# Editing a minibinder against a DUF559 domain-containing protein

The starting design was a 64-residue helical minibinder directed at a DUF559 domain-containing protein from Verrucomicrobiota. All structures and binding outcomes described here were computed, not measured.

Target sequence: MKLLRHRDAIPPSRLERKFFLFWQSLGGPDLKREFRFHQTRKWRADFAHIESRTLIEIEGGIYIQGRHNRPQGFAADAEKYLEAALDGWCVLRLTELQITASTVERIIALIQTAGVKSV

Starting binder: MLEFLELIFEDGDEDVIELFEEVLKAMNPKQREEWFERALEYLKKNGNEEEFKFFKKKFKKFMQ

This is the structural model for those sequences.
């Protein structure tokens, strides 16, 4: 696996790393990091599983004043995820509270039932 | 998986080690056992048993 390439560029956030550790430890298929899902907008998803057309976003800062507490940040996120959904992506948004073994197992099961298994 | 373990050991970052311990603690015993079986299989293919022994010794307390 080539997942260690991120060590050379920019280390992932603590929550993204925690999610990724759960994903690997529970046998999840390979994910694309920082995936561009829109042809013209600079939007990126933290993780993507292309074959099931699933985007996974790790939402940090829910306990600190972050973008979720401001109208512009909320509206910008709403636009991003609306456009992803309209383009056929399954968008999953996880905060610190959702990064658990149970939730990650359920997501793995979801992508395995929604599409082709990873080759 | 082994490459990820190398990052943990090479960096020595207490936050990264702490996160991995949190993940192992959050898994049930069967999930942890399955994880270790996958790691052992990977190491057998790559012939790097020493790194696995070091990892297993370090996180042994979370195997229960």
């Amino acid at each position: 696996m080539k997942l260690l390439r991120h060590r050379d560029a920019i280390p992932p956030s603590r929550l993204e790393r925690k999610f990724f550790l759960f994903w690997q430890s529970l046998g999840g298929p390979d994910l694309k990091r920082e995936f561009r899902f829109h042809q013209t907008r600079k939007w990126r998803a933290d993780f993507a599983h292309i074959e099931s057309r699933t985007l996974i976003e790790i939402e940090g800062g829910i306990y600190i004043q972050g973008r979720h507490n401001r109208p512009q940040g909320f509206a910008a996120d709403a636009e991003k995820y609306l456009e992803a959904a309209l383009d056929g992506w399954c968008v999953l948004r996880l905060t610190e509270l959702q990064i658990t073994a149970s939730t990650v197992e359920r997501i793995i099961a979801l992508i395995q039932t929604a599409g082709v298994k990873s080759v | 998986m082994l490459e990820f373990l190398e990052l943990i050991f090479e960096d020595g970052d207490e936050d990264v080690i702490e996160l991995f311990e949190e993940v192992l603690k959050a898994m049930n015993p069967k999930q942890r056992e399955e994880w270790f079986e996958r790691a052992l299989e990977y190491l057998k293919k790559n012939g790097n048993e020493e790194e696995f022994k070091f990892f297993k010794k370090k996180f042994k307390k979370f195997m229960q």

The binder's second helix lay along the target helix running from Arg14 to Leu26. There binder Leu19, Phe20 and Val23 gathered around target Leu21, and binder Glu22 formed salt bridges with target Arg14 and Lys18. The binder's first helix reached the target's N-terminal region, while its third met target Ser25, Leu26 and Glu105. Each round applied a set of binder edits to the current lead and was judged against it.

## The first helix and the central contact

Round 1 changed Glu3 to Pro, Phe4 to Leu and Val16 to Leu. The old residues had, respectively, grazed target Leu4, packed on target Leu21 and rested against target Arg17. Predicted affinity rose, and the variant became the current lead. The pose shifted, with binder Leu4 contacting target Leu21 and Gln24, Leu16 only brushing the surface and Pro3 making no steady contact. The smaller, more pliable leucine at position 4 may have seated the helix better, although no edit was tested alone.

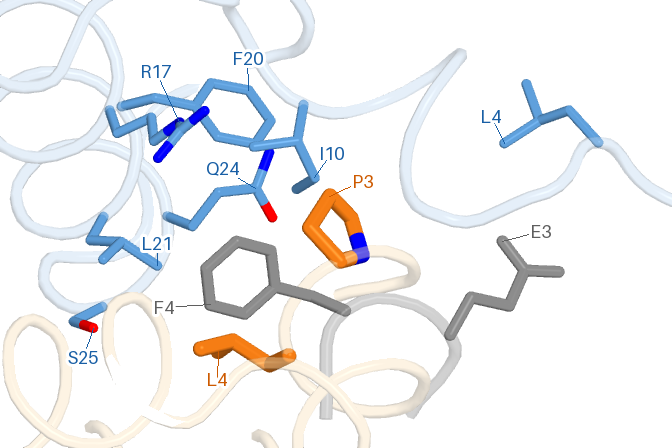
Phe4 to Leu and Glu3 to Pro near target Leu21 and Gln24, with old side chains gray, new ones orange and target residues blue. Each close-up shows one of several predicted models, with close polar atoms joined by dashes; the text follows the consensus of the predictions, so the two can differ.

Round 2 combined Met1 to Ser, Glu10 to Tyr and Leu19 to Tyr. Met1 had made a backbone hydrogen bond to target Gln24, Glu10 had no steady partner, and Leu19 had packed on target Arg14, Arg17, Lys18 and Leu21. The modelled interface deteriorated sharply. No reliable pose emerged, possibly because a rigid ring fitted poorly where leucine had nestled among the aliphatic stems of basic side chains.

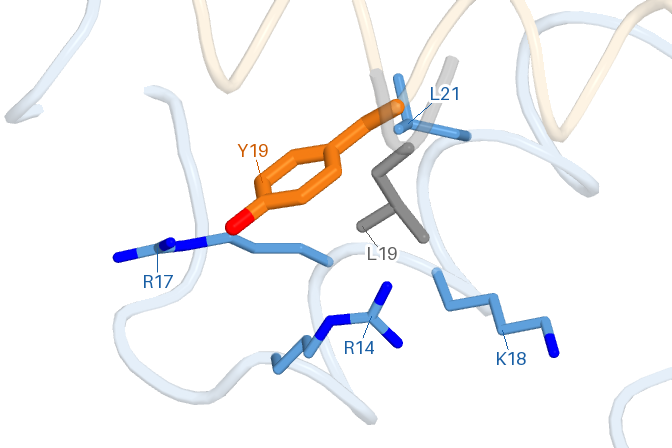
Leu19 to Tyr, overlaid on the lead's pose, with target Arg14, Arg17, Lys18 and Leu21.

In round 3, Leu19 to Trp accompanied Phe20 to Met and Val23 to Thr. All the old residues had touched target Leu21, and Val23 also met target Phe22. Predicted affinity fell. The binder could not be placed confidently; added bulk at position 19 and a hydroxyl on a hydrophobic patch were both plausible causes.

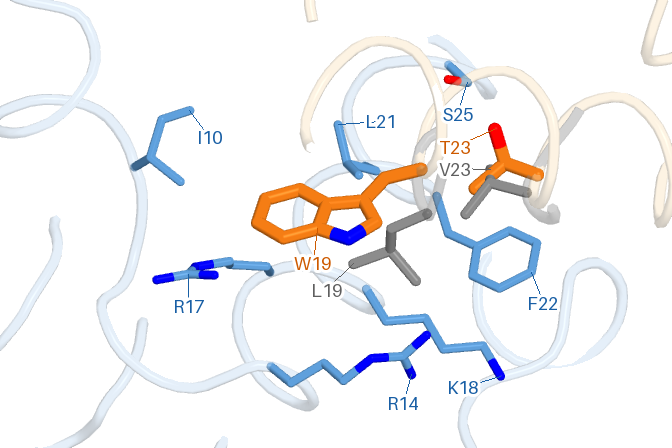
Leu19 to Trp and Val23 to Thr, overlaid on the lead's pose, near target Leu21 and Phe22.

## The charged edge and the third helix

Round 4 made the edits Glu22 to Met and Gln31 to Ile. Glu22 had paired with target Arg14 and Lys18, while Gln31 had packed on target Leu26 and hydrogen-bonded to target Glu105. The edits were expected to reduce affinity greatly. The pose became uncertain, probably because neither hydrophobic replacement could supply the polar interactions.

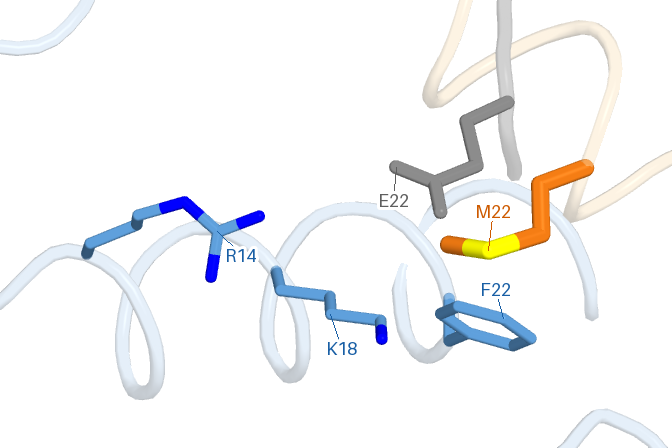
Glu22 to Met beside target Arg14, Lys18 and Phe22.

Round 5 changed Ala26 to Gly and Trp35 to Phe, at positions that had rested on target Phe22 and Ser25, respectively. The modelled interface improved, and both edits were carried forward. Phe35 still packed on target Ser25, while Gly26 merely grazed target Ala101. Smaller residues may have eased the approach to the target, but the contacts showed no clear cause.

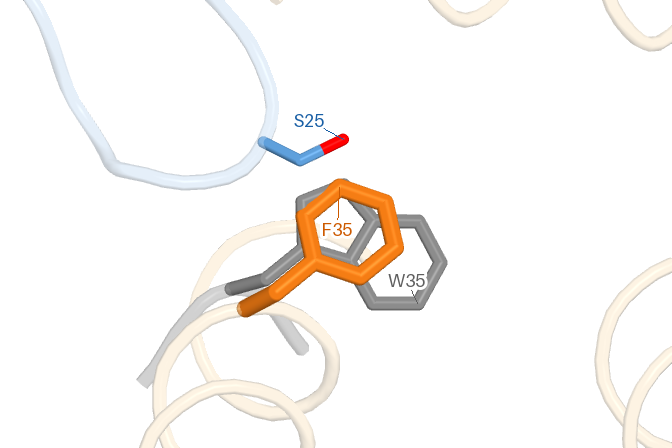
Trp35 to Phe beside target Ser25.

Round 6 paired Glu6 to Ala with Phe55 to Leu. Glu6 had packed on and hydrogen-bonded to target His6, whereas Phe55 had no steady target contact. Predicted affinity was essentially unchanged, and the current lead stayed. Ala6 only brushed target Leu3 and Leu55 remained uninvolved, suggesting that the exposed hydrogen bond contributed little.

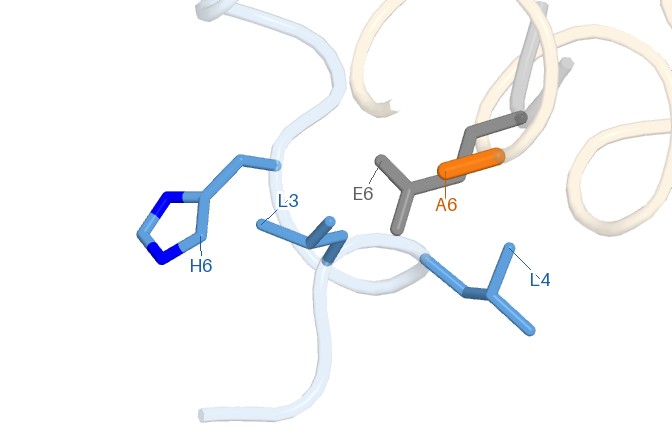
Glu6 to Ala near target Leu3, Leu4 and His6.

## The second helix and the N-terminus

Round 7 introduced Leu16 to Ala and Leu19 to Ile. Leu16 had lightly touched target Arg17 and Leu21, next to the central contact made by Leu19. Predicted affinity dropped steeply. In a shifted pose, Ala16 lost contact, Ile19 retained only target Arg14 and Lys18, and binder Leu4 left target Gln24. Isoleucine branches closer to the backbone than leucine and may have lacked the reach, though trimming position 16 could also have contributed.

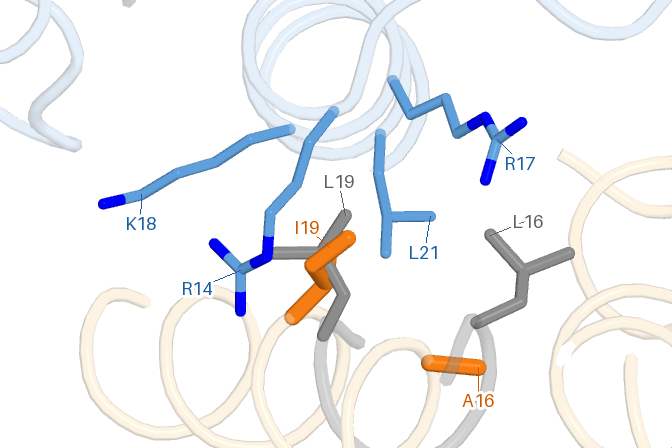
Leu19 to Ile and Leu16 to Ala with target Arg14, Arg17, Lys18 and Leu21.

In round 8, Leu2 to Phe was joined by the reversal Gly26 to Ala. Leu2 had no steady partner, and Gly26 had skimmed target Ala101. The modelled interface deteriorated. Phe2 scarcely reached target Gln24, while Ala26 regained its packing on target Phe22. That extra contact did not ensure a better fit, although either edit could have been responsible.

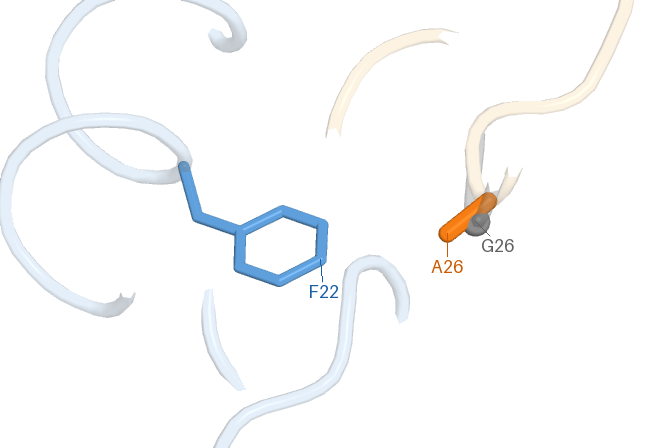
Gly26 to Ala beside target Phe22.

Round 9 tried Met1 to Ser and Asp11 to Thr. Met1 had only grazed target Gln24, and Asp11 made no steady contact. This pair was expected to enhance affinity and entered the current lead. Ser1 hydrogen-bonded to target Asp30, while Thr11 stayed clear. Binder Leu2 and Pro3 now packed on target Gln24, and binder Leu4 traded its packing there for target Ile10. A small polar first residue plausibly helped anchor the terminus, which suggested that the loss in round 2 arose from its other edits.

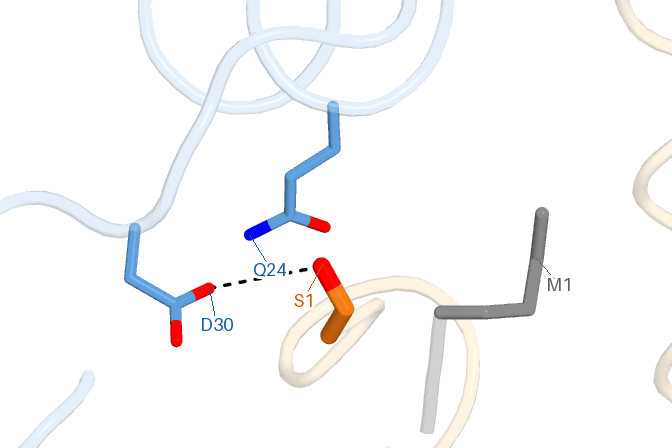
Met1 to Ser near target Gln24 and Asp30.

Round 10 comprised Leu2 to Phe, Leu4 to Phe and Leu19 to Lys. Leu2 had lain on target Gln24. Leu4 had packed on target Ile10, Pro11, Phe20 and Leu21 and bonded to target Gln24 through its backbone, while Leu19 held its central site. Predicted affinity fell sharply. No dependable pose was found. Lysine would have put positive charge among target Arg14, Arg17 and Lys18, and the rings may have crowded the terminus.

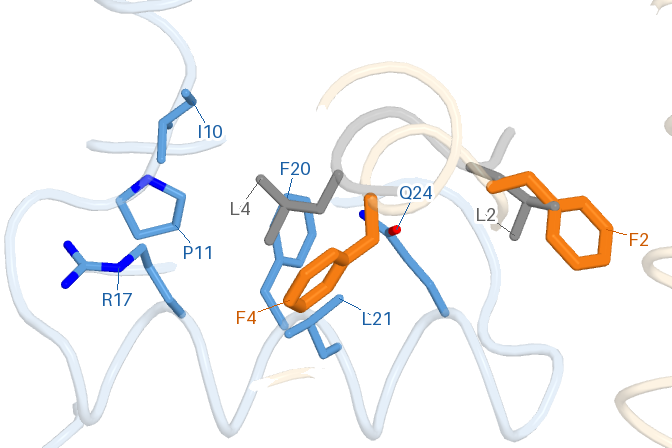
Leu4 to Phe and Leu2 to Phe, overlaid on the lead's pose, near target Ile10, Phe20, Leu21 and Gln24.

Round 11 changed Ser1 to Ala, Thr11 to Ser and Glu22 to Val. Ser1 had bonded to target Asp30, Thr11 had been free, and Glu22 had bridged target Arg14 and Lys18. The modelled interface deteriorated severely. As in round 4, the pose was uncertain without the carboxylate, making its removal the leading suspect.

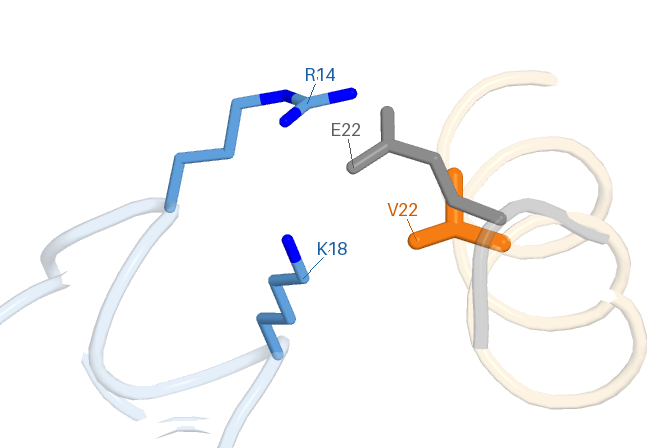
Glu22 to Val, overlaid on the lead's pose, with target Arg14 and Lys18.

## The hydrophobic patch and its borders

Round 12 made the edits Leu4 to Glu and Met27 to Leu. Leu4 had occupied the patch around target Ile10, Phe20 and Leu21, and Met27 had lain on target Phe22 and Ser25. Predicted affinity declined. Glu4 gained a salt bridge to target Arg33 but lost target Ile10 and Pro11, while Leu27 exchanged target Ser25 for Leu26. The ion pair probably could not offset placing a charge against nonpolar surface.

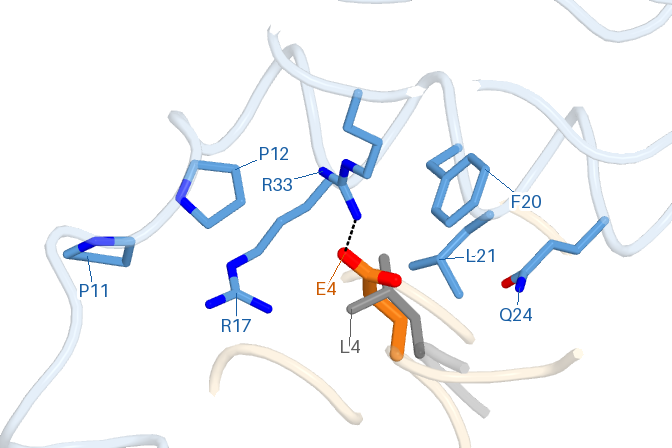
Leu4 to Glu near target Phe20, Leu21 and Arg33.

Round 13 tested Leu2 to Tyr and Leu19 to Met, at the contacts with target Gln24 and with target Arg14, Arg17, Lys18 and Leu21, respectively. Predicted affinity held about level, so neither edit was adopted. Both replacements kept their partners, although binder Met27 left target Phe22. Flexible, uncharged methionine apparently filled the space much as leucine had, and position 2 could accommodate a ring.

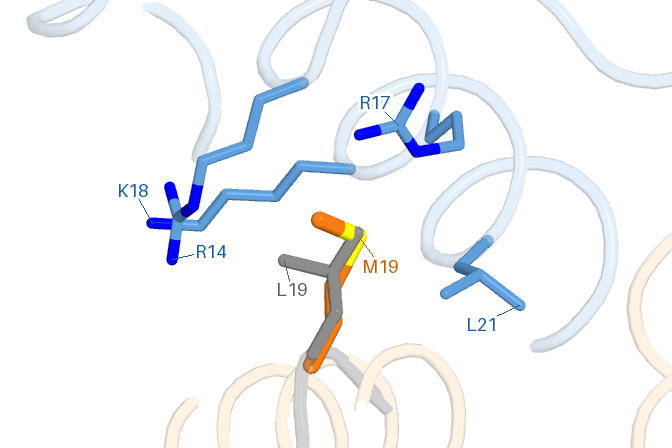
Leu19 to Met among target Arg14, Arg17, Lys18 and Leu21.

Round 14 combined Ser1 to His, Leu4 to Tyr and Gln31 to Met. Ser1 and Gln31 had hydrogen-bonded to target Asp30 and Glu105, respectively, and Leu4 had filled the hydrophobic patch. The combination was expected to reduce affinity. Both hydrogen bonds disappeared, Tyr4 retained only target Leu21, and Met31 packed on target Leu26 and Ala101. Binder Leu2 and Pro3 also lost packing, suggesting that the larger residues unseated the terminus.

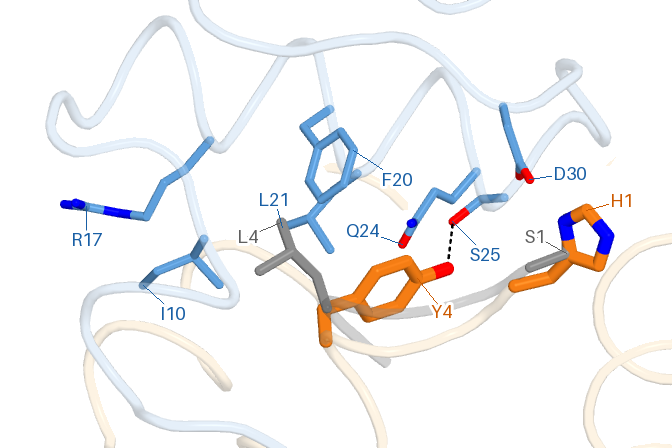
Leu4 to Tyr and Ser1 to His near target Leu21, Gln24 and Asp30.

In round 15, Asp15 to Glu came with Phe35 to Ala. Asp15 had no steady partner, and Phe35 had covered target Ser25. The modelled interface worsened. Glu15 formed a salt bridge with target Arg17 and Ala35 still touched target Ser25, but binder Leu2 and Pro3 lost their packing. The ring may have supported the binder's own fold as well as the interface.

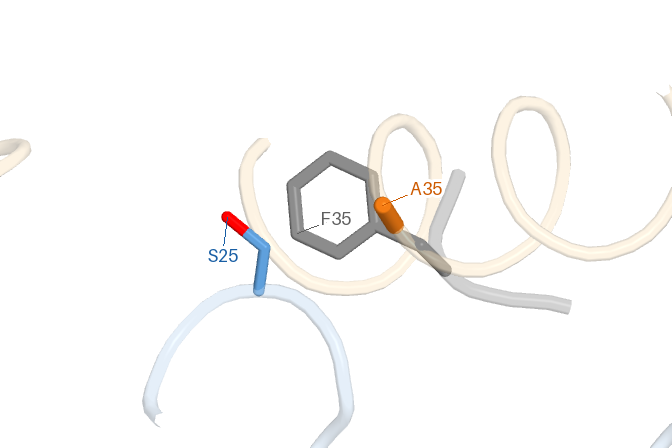
Phe35 to Ala beside target Ser25.

Round 16 changed Val23 to Ile and Gly26 to Ser. Val23 had packed on target Leu21 and Phe22, while Gly26 had brushed target Phe22 and Ala101. Predicted affinity fell. Ile23 additionally reached target Lys18, whose salt bridge with binder Glu22 was lost, and Ser26 only grazed target Phe22. Extra bulk at this close approach may have disturbed the charge pairing.

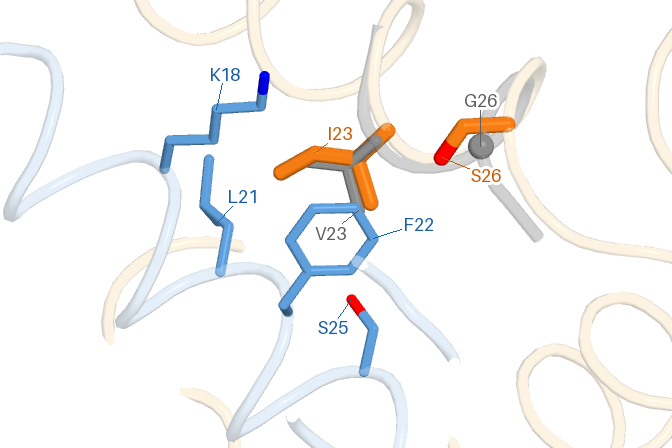
Val23 to Ile and Gly26 to Ser near target Lys18, Leu21 and Phe22.

## The first helix and the polar contacts

Round 17 paired Leu7 to Tyr with Phe55 to Leu. Leu7 had packed on target Ile10, and Phe55 had no steady contact. The modelled interface improved, giving a new current lead. Tyr7 spanned target His6 and Ile10, binder Leu5 gained packing and a backbone hydrogen bond with target Gln24, and binder Ile8 met target Leu21. The broader ring was the likelier cause, since Leu55 made no contact and had brought no evident gain in round 6.

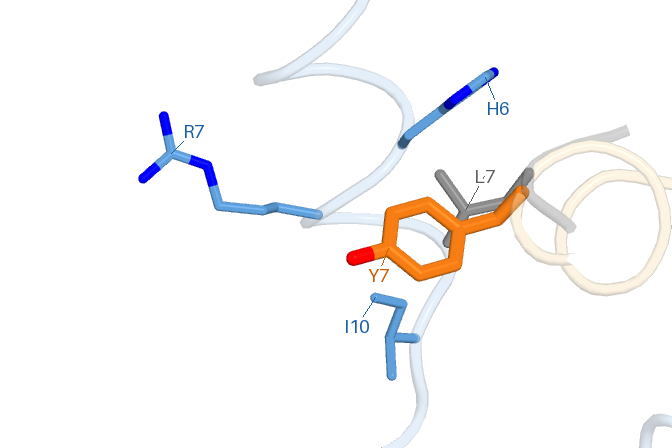
Leu7 to Tyr near target His6, Arg7 and Ile10.

Round 18 introduced Leu2 to Asn and Glu22 to Ser, replacing residues that had packed on target Gln24 and paired with target Arg14 and Lys18. Predicted affinity decreased. Ser22 had no steady partner, Asn2 only skimmed target Gln24, and binder Ser1 and Pro3 lost their contacts. Short, neutral serine presumably could not stand in for glutamate, and the loosened terminus may have added to the cost.

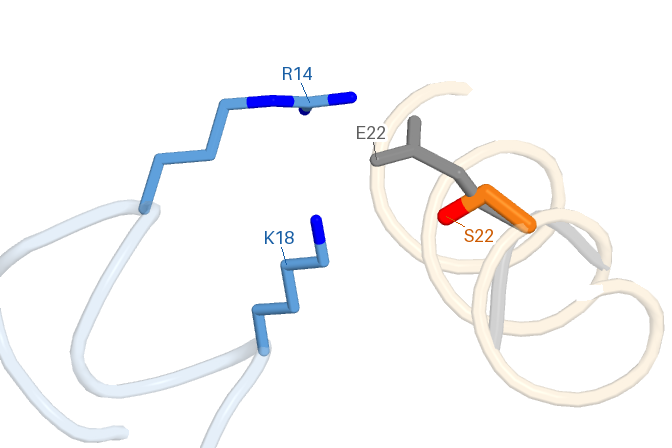
Glu22 to Ser beside target Arg14 and Lys18.

Round 19 made the edits Leu4 to Phe, Phe20 to Met and Met27 to Gly. Leu4 had packed on target Ile10, Arg17, Phe20 and Leu21, binder Phe20 on target Leu21, and Met27 on target Phe22, Ser25 and Leu26. The edits were expected to reduce affinity greatly. Phe4 kept its packing but lost the backbone bond to target Gln24, Met20 still met target Leu21, and Gly27 only brushed target Ala101. The uncovered surface at position 27 and lost packing by binder Pro3 and Leu5 probably both mattered.

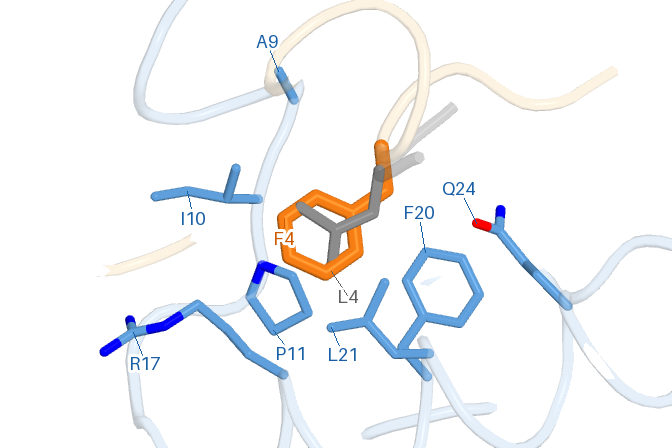
Leu4 to Phe among target Ile10, Pro11, Arg17, Phe20 and Leu21.

## The resulting interface

The best design came from round 17 and accumulated the edits of rounds 1, 5, 9 and 17. Its interface was modelled with confidence, and its predicted affinity was far above that of the starting design.

Final binder: SLPLLEYIFETGDEDLIELFEEVLKGMNPKQREEFFERALEYLKKNGNEEEFKFLKKKFKKFMQ

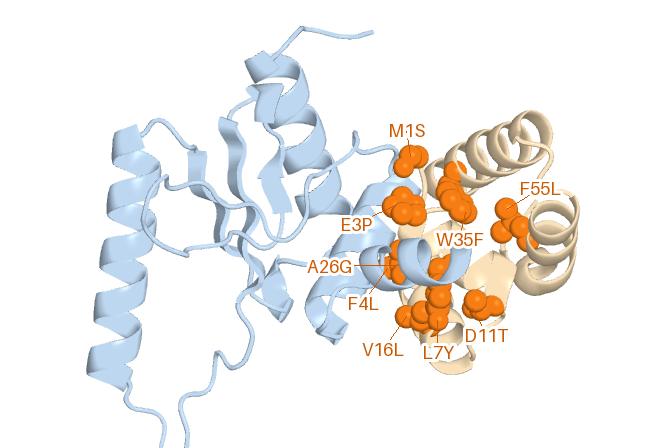
The final complex, with the target pale blue, the binder pale orange and side chains that differ from the start as orange spheres.

Because edits came in groups, preferences at single positions remained inferences. The predictions favored a hydrophobic center around target Leu21, with leucine at binder position 4, leucine or methionine at 19, and Phe20 and Val23 retained. Beside it, they favored an acidic residue at binder position 22, facing target Arg14 and Lys18.

At one end, the favored binder had a small polar Ser1 near target Asp30, Leu2 and Pro3 against target Gln24, and an aromatic Tyr7 across target His6 and Ile10. At the other, it had a minimal Gly26, a long hydrophobic Met27 over target Phe22 and Leu26, Gln31 bonding to target Glu105, and Phe35 on target Ser25.

The predictions argued against rings or a negative charge at binder position 4; rings, β-branching or positive charge at 19; removing the acid at 22; enlarging 23 and 26; and stripping the side chains at 27 or 35. New peripheral salt bridges did not compensate for lost packing in the modelled complexes.